Sequence changes in a nanobody designed against a bacterial nucleotidyltransferase

Target, a bacterial nucleotidyltransferase: MADRTDLKAALKIVEKYAELLKETMDVKGVYLFGSFVRGGFDEDSDIDVAVISDEFNGDIVDDTLKLMRIRRKVDNRIEPHPFLAKDFNENNPFVRELMSNNIKVA

Starting nanobody binder: QVQLQESGGGLVQAGGSLRLSCAASGRTSGINTMGWFRQAPGTEREFVAAIFWVLGNTYYADSVKGRFTISIDKAKNTVYLQMNSLKPEDTAVYYCAANAYTRSYTLKVYWGQGTQVTVSS

Co-folded model of the target and the binder:
Amino acid sequence: MADRTDLKAALKIVEKYAELLKETMDVKGVYLFGSFVRGGFDEDSDIDVAVISDEFNGDIVDDTLKLMRIRRKVDNRIEPHPFLAKDFNENNPFVRELMSNNIKVA
Amino acid sequence: QVQLQESGGGLVQAGGSLRLSCAASGRTSGINTMGWFRQAPGTEREFVAAIFWVLGNTYYADSVKGRFTISIDKAKNTVYLQMNSLKPEDTAVYYCAANAYTRSYTLKVYWGQGTQVTVSS
């Protein structure tokens, strides 16, 4: 319905973001989650994106800022959340919730 | 490591409100996400709400969306859960949890001791 049209627009935005990320780092995955996946979004909604890479150093502020600099070239509604690849699995209950309601874009 | 202290639980009538607090202490610089889980007798612990520490984005279980609001005060390393329009099925022990990186780049989950919320009809 109309929700699927808005989701398609978000997917195109995240696909472009993933392309730019791959130019600067080794990306293991890019996942769209949150309101765009579960419904209930509008044009002002954040586009929540999990970015998976072995290149993150575990300083959550620095890793997030690197991702924020790239989103400026795409869409400022993108809210990127970095994860090390070894940590993005079902054994972590926070990650398990994200993994149950997402769309893998890259 | 990270220590978590919950407060704010209690007894409330259906339709009422409660505000839970959870203060984090210890090594808080690696916190990725904080949130709340709950467990009713005879059930598995279930996710309620979470907030990403750096950007402040939130996500909620479907059963509480629109009724519960999670927020943070970074200066106090504290997460809050505002619970409105409470229902008897919200009765549970509520656990604060933190998802945080150690200095060795391991993401670990730290749990509070829990606080009882009882919603009477």
């Amino acid at each position: 319905m109309a929700d699927r049209t808005d989701l398609k627009a978000a997917l195109k935005i995240v696909e472009k973001y993933a392309e730019l990320l791959k130019e600067t780092m080794d990306v293991k995955g890019v996942y769209l989650f949150g309101s765009f996946v579960r419904g209930g979004f509008d044009e002002d909604s954040d586009i929540d994106v999990a970015v998976i890479s072995d290149e993150f150093n575990g300083d959550i502020v620095d890793d997030t800022l690197k991702l924020m600099r790239i989103r400026r070239k795409v869409d400022n509604r993108i809210e990127p959340h970095p994860f090390l690849a070894k940590d993005f699995n079902e054994n972590n209950p926070f990650v398990r919730e994200l993994m149950s309601n997402n769309i893998k874009v890259a | 490591q990270v220590q978590l202290q919950e407060s704010g639980g209690g007894l409330v009538q259906a339709g009422g409100s409660l505000r839970l607090s959870c203060a984090a202490s210890g090594r808080t610089s690696g916190i990725n996400t904080m949130g709340w889980f709950r467990q009713a007798p005879g059930t598995e612990r279930e996710f309620v709400a979470a907030i990403f520490w750096v950007l402040g984005n939130t996500y909620y279980a479907d059963s509480v969306k629109g009724r519960f609001t999670i927020s943070i005060d970074k200066a106090k390393n504290t997460v809050y859960l505002q619970m409105n329009s409470l229902k008897p099925e919200d009765t549970a022990v509520y656990y604060c949890a933190a998802n945080a990186y150690t200095r060795s780049y391991t993401l670990k989950v730290y749990w509070g001791q829990g606080t009882q919320v009882t919603v009477s009809s």

All structures and all effects on binding described here are computed predictions, not measurements.

1. The first change is L107I, in the binder's CDR3, where Leu107 rests against target Asp87. Predicted binding is reduced, and the starting design remains the reference, the best design so far on which each trial is built. Ile107 still touches Asp87, and binder Tyr101 gains contact with target Gly58, so the contacts do not explain the loss.

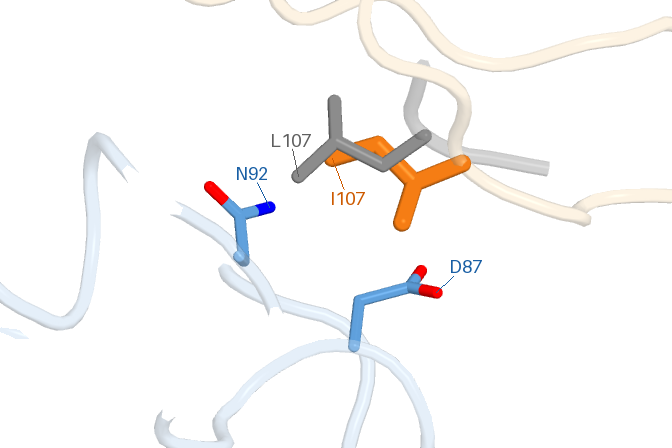
L107I beside target Asp87 and Asn92, with the old side chain in gray, the new one in orange and target residues in blue. Only one of the repeated predictions is pictured each time, with dashes for its possible hydrogen bonds; the text follows the consensus of the predictions, so the two can differ.

2. N57D alters a CDR2 asparagine that hydrogen-bonds to target Asp46 and Asp48 and lies against Glu79 and His81. The change is predicted to be neutral and is not kept. Asp57 forms a hydrogen bond to target His81 but brings its negative charge close to Asp46, Asp48 and Glu79. The new bond and the repulsion may roughly cancel.

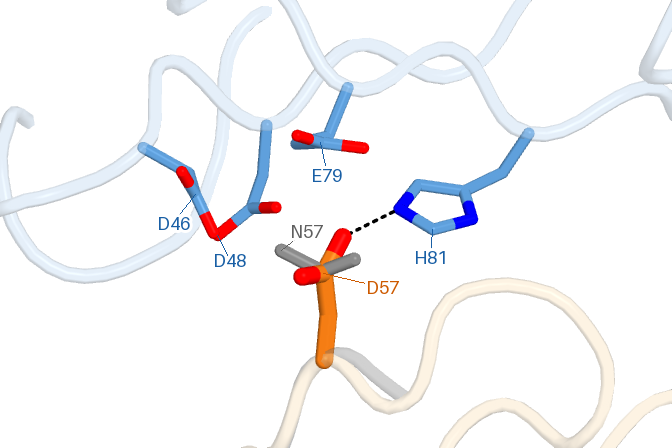
N57D with target Asp46, Asp48, Glu79 and His81.

3. N57S replaces the same asparagine, which faces target Asp46, Asp48, Glu79 and His81. Predicted binding is improved, and this variant becomes the reference. Ser57 hydrogen-bonds to target Asp48 and His81. A small, neutral hydroxyl probably suits this acidic patch because it reaches the histidine without the charge that aspartate brings.

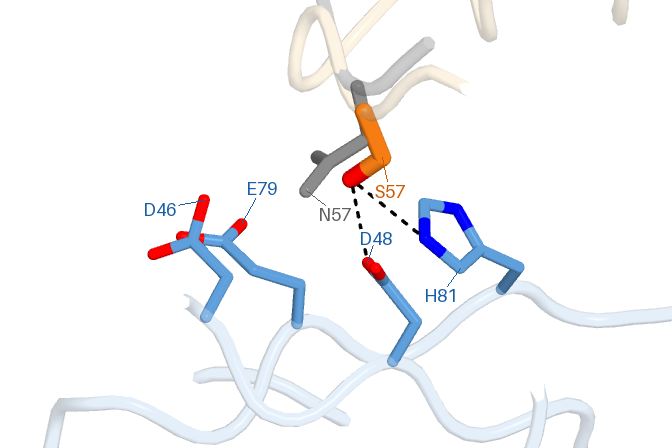
N57S with target Asp46, Asp48, Glu79 and His81.

4. In CDR1, N32R lengthens a side chain that touches target Ile60. Predicted binding is unchanged, and the reference stands. Arg32 keeps that contact, reaches target Phe83 and hydrogen-bonds to the backbone of Pro82, while the backbone of binder Tyr60 loses its bond to target Arg38. The cost of placing a charge beside nonpolar residues may offset the added contacts.

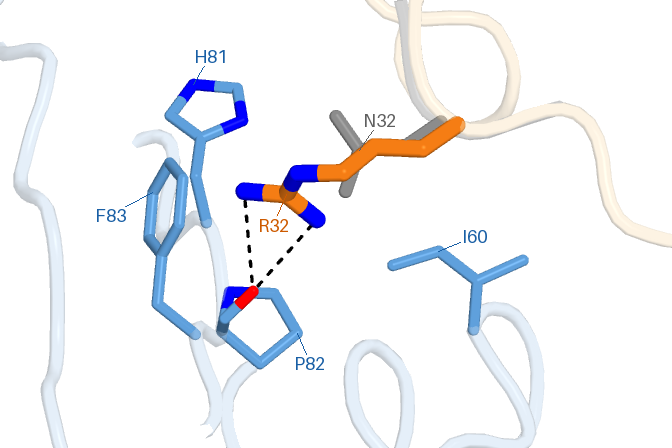
N32R with target Ile60, His81, Pro82 and Phe83.

5. L55K puts a positive charge in place of a CDR2 leucine that nestles among target Thr64, Met68, Glu79, Pro80 and His81. The change is expected to hurt, so leucine stays. Lys55 forms a salt bridge with Glu79 and still touches Met68, but the other contacts disappear. Binder Val54 also parts from target Thr64, and binder Tyr101 from target Leu84. The ion pair apparently cannot repay the lost nonpolar packing.

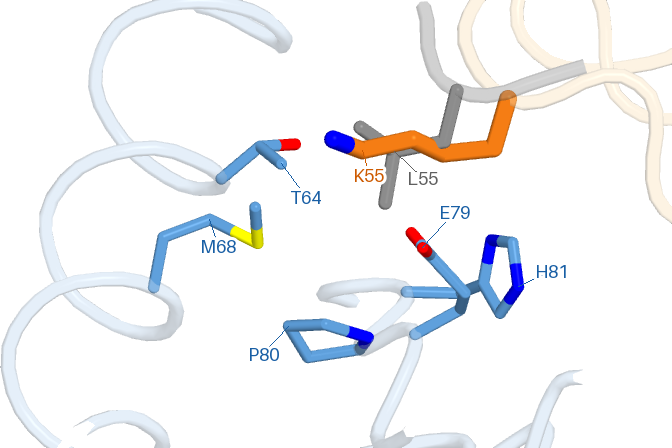
L55K with target Thr64, Met68, Glu79, Pro80 and His81.

6. Y101R exchanges a CDR3 tyrosine that lies against target Leu84 and hydrogen-bonds to Asp87. The predicted effect is neutral, and tyrosine is retained. Arg101 forms a salt bridge with target Asp87 and a hydrogen bond to the backbone of Gly58. It no longer touches Leu84, and binder Phe52 loses target Phe83, which suggests an even trade of packing for polar interactions.

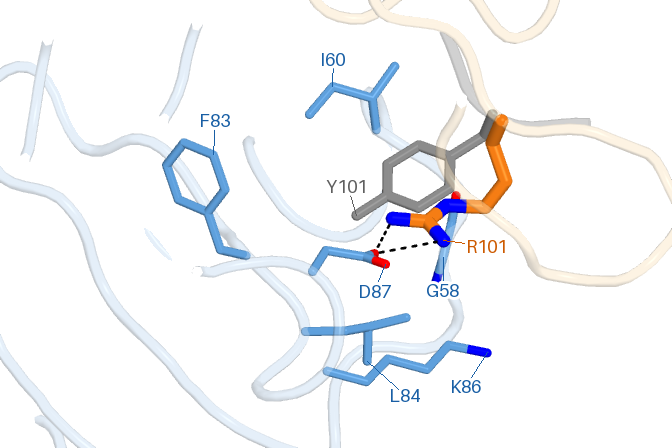
Y101R with target residues including Gly58, Leu84 and Asp87.

7. A97K introduces a long, charged side chain at the base of CDR3, where Ala97 touches target Phe94. Predicted binding is sharply reduced, and the change is discarded. The variant cannot be placed reliably on the target, so its contacts are unknown. A likely cause is that lysine crowds the space occupied by Phe94 and brings a charge into nonpolar surroundings.

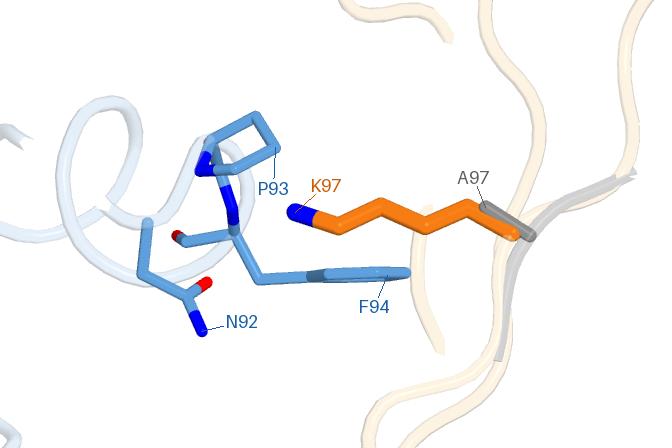
A97K, superimposed on the earlier design's pose, with target Asn92, Pro93 and Phe94.

8. Y105G removes a CDR3 ring that leans on target Asn57 and Gly58, at a position whose backbone hydrogen-bonds to target Lys86. Predicted binding stays about level, and the reference is kept. Gly105 preserves the backbone bond, while the ring's contacts vanish and binder Tyr101 loses target Leu84. The ring therefore seems to contribute little on balance.

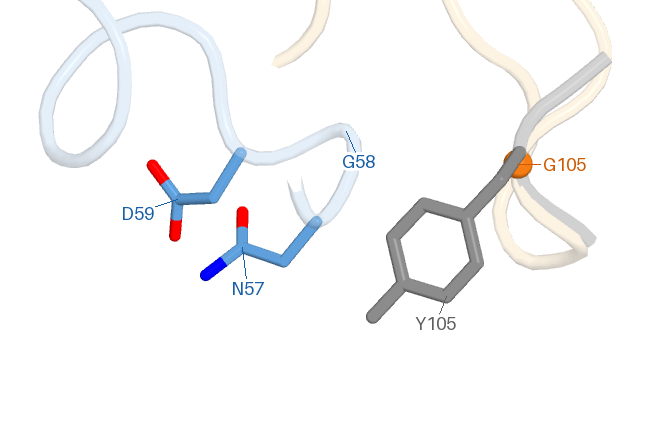
Y105G with target Asn57, Gly58 and Asp59.

9. Y105L substitutes an aliphatic side chain for the same tyrosine, next to target Asn57 and Gly58. This too is predicted to be neutral and is not adopted. Leu105 maintains these contacts and the backbone bond to target Lys86, although binder Tyr60 loses its backbone bond to target Arg38. Side-chain identity appears to matter little here.

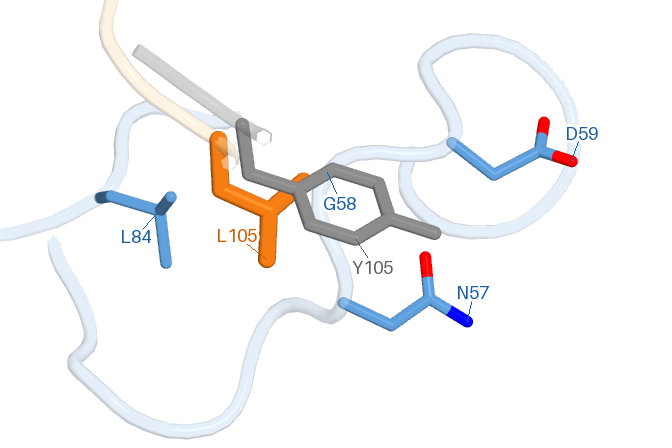
Y105L with target Asn57, Gly58, Asp59 and Leu84.

10. N32M/Y105G changes both binder Asn32, which touches target Ile60, and binder Tyr105, which lies against target Asn57 and Gly58. The pair is predicted to be beneficial, and both changes enter the reference. Met32 contacts target Ile60 and Phe83, Gly105 keeps the backbone bond to target Lys86, and binder Tyr101 gains target Gly58. Because Y105G alone is neutral, the gain probably depends on Met32, at least alongside Gly105. Methionine reaches the same nonpolar residues as arginine does, but carries no charge.

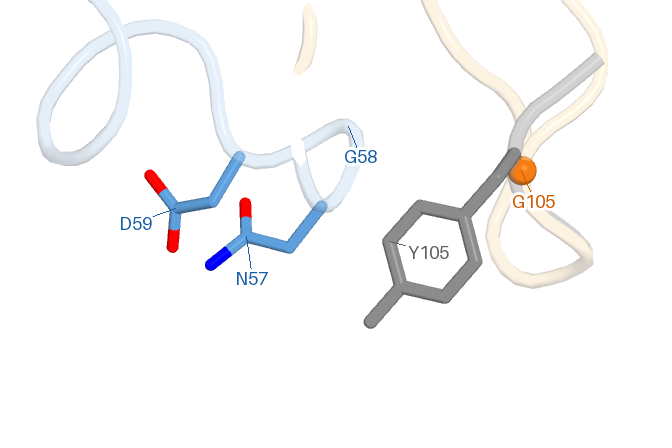
The Y105G change of N32M/Y105G, with target Asn57, Gly58 and Asp59.

11. N99L replaces a CDR3 asparagine that hydrogen-bonds to target Asn92 and touches Phe94. The change is predicted to be deleterious and is dropped. Leu99 contacts both residues, but its side chain cannot form the hydrogen bond, which plausibly accounts for the loss. Binder Val109 also separates from target Phe94, and binder Lys65 loses a bond to the backbone of target Gly39.

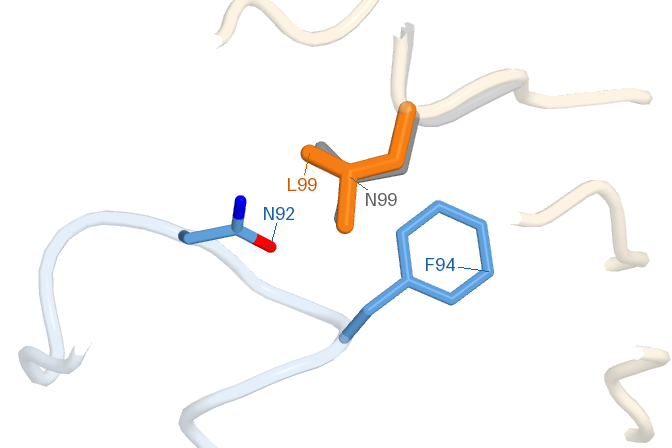
N99L with target Asn92 and Phe94.

12. Y59M alters a CDR2 tyrosine that hydrogen-bonds to the backbone of target Phe94 and lies along Glu97 and Leu98. Predicted binding is unchanged, so Tyr59 stays. Met59 gives up the bond and sits against target Phe33 and Leu98. Binder Phe52 loses target Phe83, and binder Lys65 its bond to target Gly39. The new nonpolar contact may compensate for these losses.

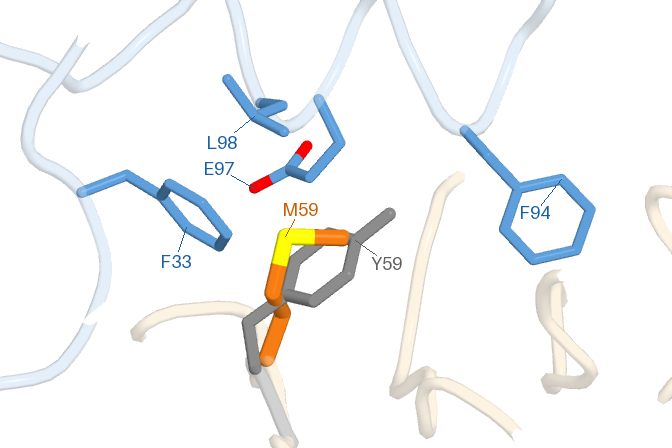
Y59M with target Phe33, Phe94, Glu97 and Leu98.

13. N99S shortens the binder residue that bonds to target Asn92 and touches Phe94. It is expected neither to help nor to hurt, and is not carried forward. Ser99 preserves both interactions, while binder Val109 shifts from target Phe94 to Asn92. Set beside N99L, this suggests that the position needs a small side chain able to hydrogen-bond.

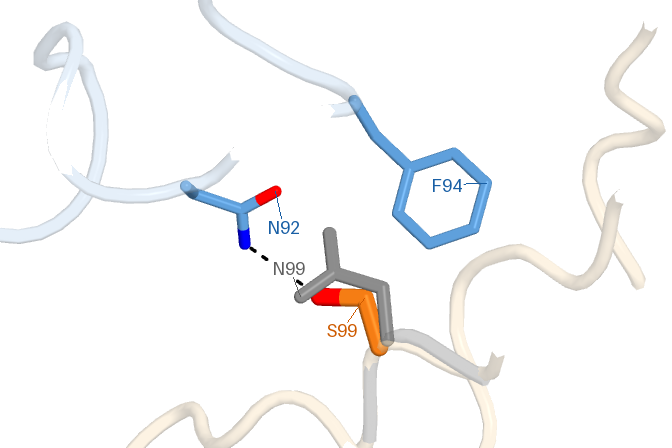
N99S with target Asn92 and Phe94.

14. F52M/Y59M replaces two CDR2 rings. Phe52 touches target Phe33, His81 and Phe83, and Tyr59 meets target Glu97, Leu98 and the Phe94 backbone. Predicted binding is reduced, and neither change is kept. Met52 retains target Phe33 and His81, and Met59 touches only Phe33. Binder Leu55 loses target His81, and binder Tyr101 loses target Leu84. As Y59M alone is neutral, the likely cause is removal of the Phe52 ring, or of both rings together.

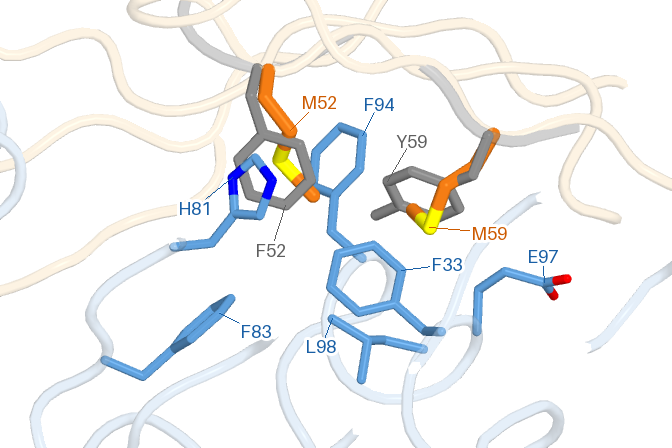
F52M/Y59M with target Phe33, His81, Phe83, Phe94, Glu97 and Leu98.

15. L55E places a negative charge where binder Leu55 contacts target Thr64, Met68, Glu79, Pro80 and His81. The predicted effect is deleterious, and the reference stands. Glu55 hydrogen-bonds to His81 and still touches Thr64, but loses the rest. With either charge disfavored, the likeliest reading is that this surface prefers leucine's nonpolar bulk.

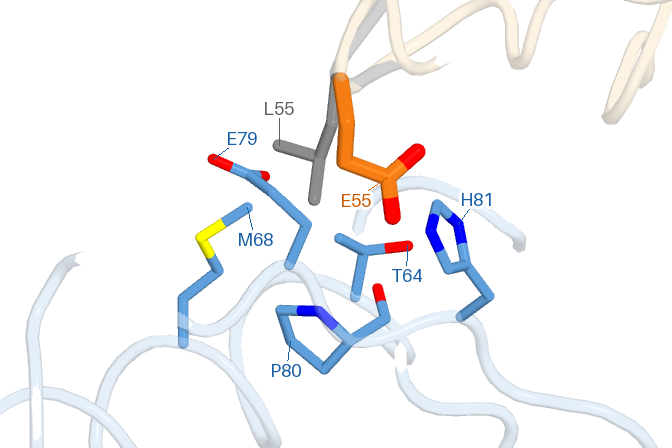
L55E with target Thr64, Met68, Glu79, Pro80 and His81.

16. F52Y/V109Y introduces tyrosines at binder Phe52, which contacts target Phe33, His81 and Phe83, and at CDR3 Val109, which contacts target Pro93 and Phe94. Together they are expected to hurt, and both are discarded. Tyr52 keeps only His81, while Tyr109 lies along target Asn91, Asn92 and Pro93 and bonds to the Asn91 backbone. Binder Tyr59 trades target Leu98 and its bond to Phe94 for contact with Gly34, and binder Leu55 loses target His81. Disturbed CDR2 packing may be responsible, but the two changes cannot be separated.

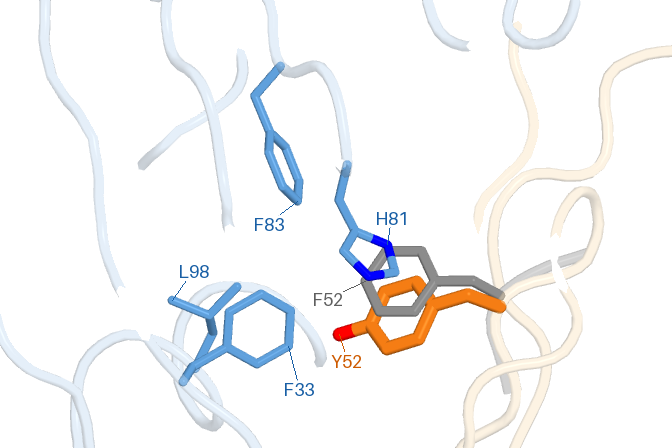
The F52Y change of F52Y/V109Y, with target Phe33, His81, Phe83 and Leu98.

17. T58S/N99Y changes CDR2 Thr58, which has no persistent contact with the target, and binder Asn99, which bonds to target Asn92 and touches Phe94. Predicted binding is greatly reduced, and the pair is rejected. Ser58 likewise makes no lasting contact. Tyr99 bonds to target Asn92 and the Asp87 backbone and touches Phe94 and Val95, but binder Tyr101 loses its bond to Asp87 and binder Val109 loses Phe94. The bulky ring may displace its neighbors, although an effect of T58S cannot be excluded.

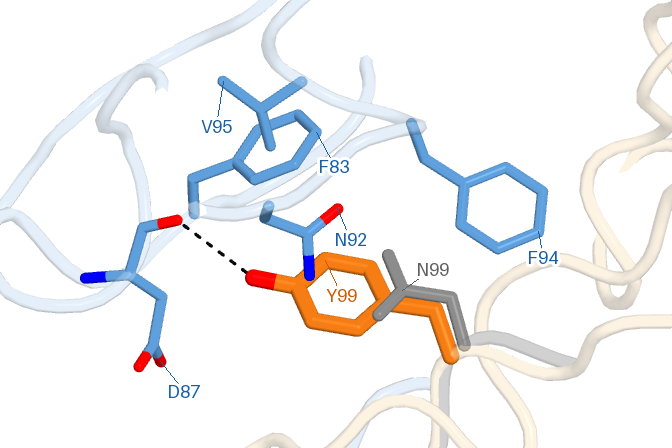
The N99Y change of T58S/N99Y, with target Phe83, Asp87, Asn92, Phe94 and Val95.

18. T33Y enlarges a CDR1 residue whose contact is with target Phe94. Predicted binding is improved, and the variant becomes the reference. Tyr33 fits against target His81, Phe83, Phe94 and Leu98 and hydrogen-bonds to His81. Binder Met32 gains target Pro82, binder Phe47 gains target Leu98, and binder Tyr59 bonds to target Asp48. Meanwhile binder Phe52 loses target Phe33 and Phe83, and binder Leu55 loses target His81. The ring probably fills a largely aromatic hollow that threonine leaves open, outweighing those losses.

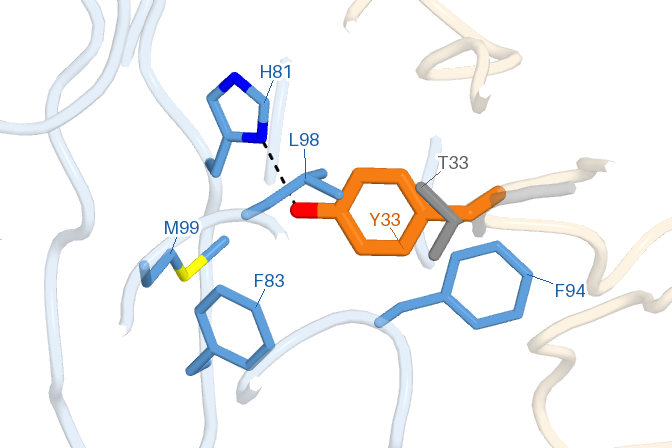
T33Y with target His81, Phe83, Phe94, Leu98 and Met99.

19. G105Q/V109L changes two CDR3 residues: Gly105, whose backbone bonds to target Lys86, and Val109, which now touches only target Pro93. The combination is predicted to be neutral and is not kept. Gln105 retains the backbone bond, contacts target Asn57 and Gly58, and bonds to the Asn57 backbone. Leu109 reaches target Phe94 as well as Pro93. The added contacts may be offset by the cost of ordering more flexible side chains.

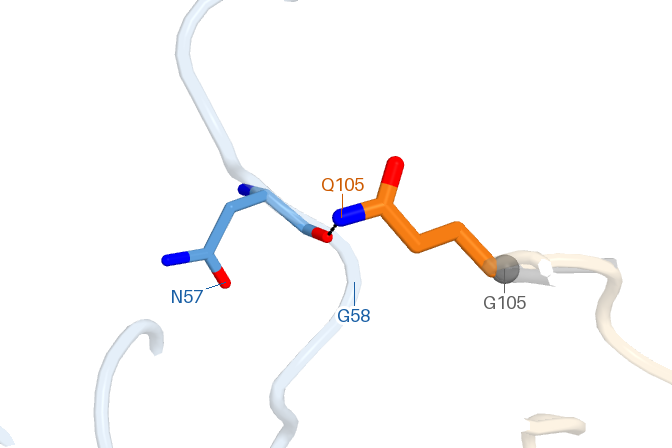
The G105Q change of G105Q/V109L, with target Asn57 and Gly58.

The best design overall is that of trial 18, which carries N32M/T33Y/N57S/Y105G. Its predicted binding is greatly improved over the start, and its interface is modelled with confidence.

Final nanobody: QVQLQESGGGLVQAGGSLRLSCAASGRTSGIMYMGWFRQAPGTEREFVAAIFWVLGSTYYADSVKGRFTISIDKAKNTVYLQMNSLKPEDTAVYYCAANAYTRSGTLKVYWGQGTQVTVSS

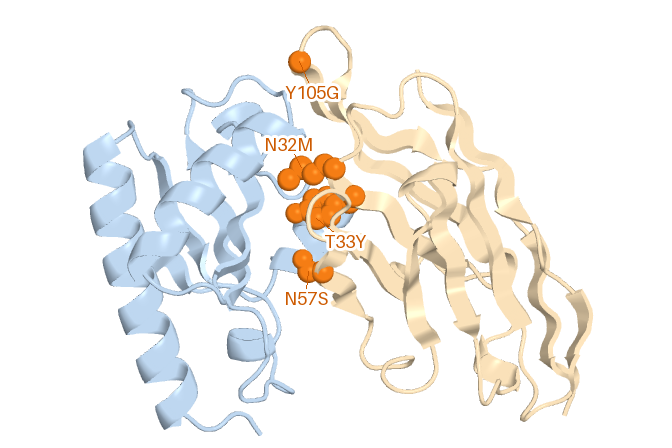
The final complex, with the target in pale blue, the binder in pale orange and the side chains that differ from the start as orange spheres.

The predictions favor a binder that encloses target Phe94 and covers the nonpolar surface around it. In the final model, binder Tyr33, Phe37, Ala50, Ala97 and Asn99 surround Phe94, and binder Phe47 lies against target Glu97 and Leu98. Size preferences differ within this group: position 33 benefits from a large ring whose hydroxyl can reach target His81, whereas position 97 appears best left small and uncharged. Position 99 favors a compact hydrogen-bonding partner for target Asn92, either asparagine or serine.

Nearby, the predictions favor methionine at binder position 32, against target Ile60, Pro82 and Phe83, and leucine at 55, against target Thr64 and Met68. Phenylalanine is the safer choice at 52, although it is varied only in paired changes. At binder position 57, small, neutral serine suits the acidic patch, where it bonds to target Glu79 in the final model. Leucine is preferred to isoleucine at 107. Position 59 accepts methionine as a single change, and position 105, which holds target Lys86 through its backbone, tolerates very different side chains.

The changes to avoid, by these predictions, are a charge at binder position 55, lysine at 97, and a nonpolar or, probably, bulky residue at 99. A new salt bridge or hydrogen bond is not enough to improve predicted binding here; the gains come with uncharged side chains that match the size and polarity of the surface they face.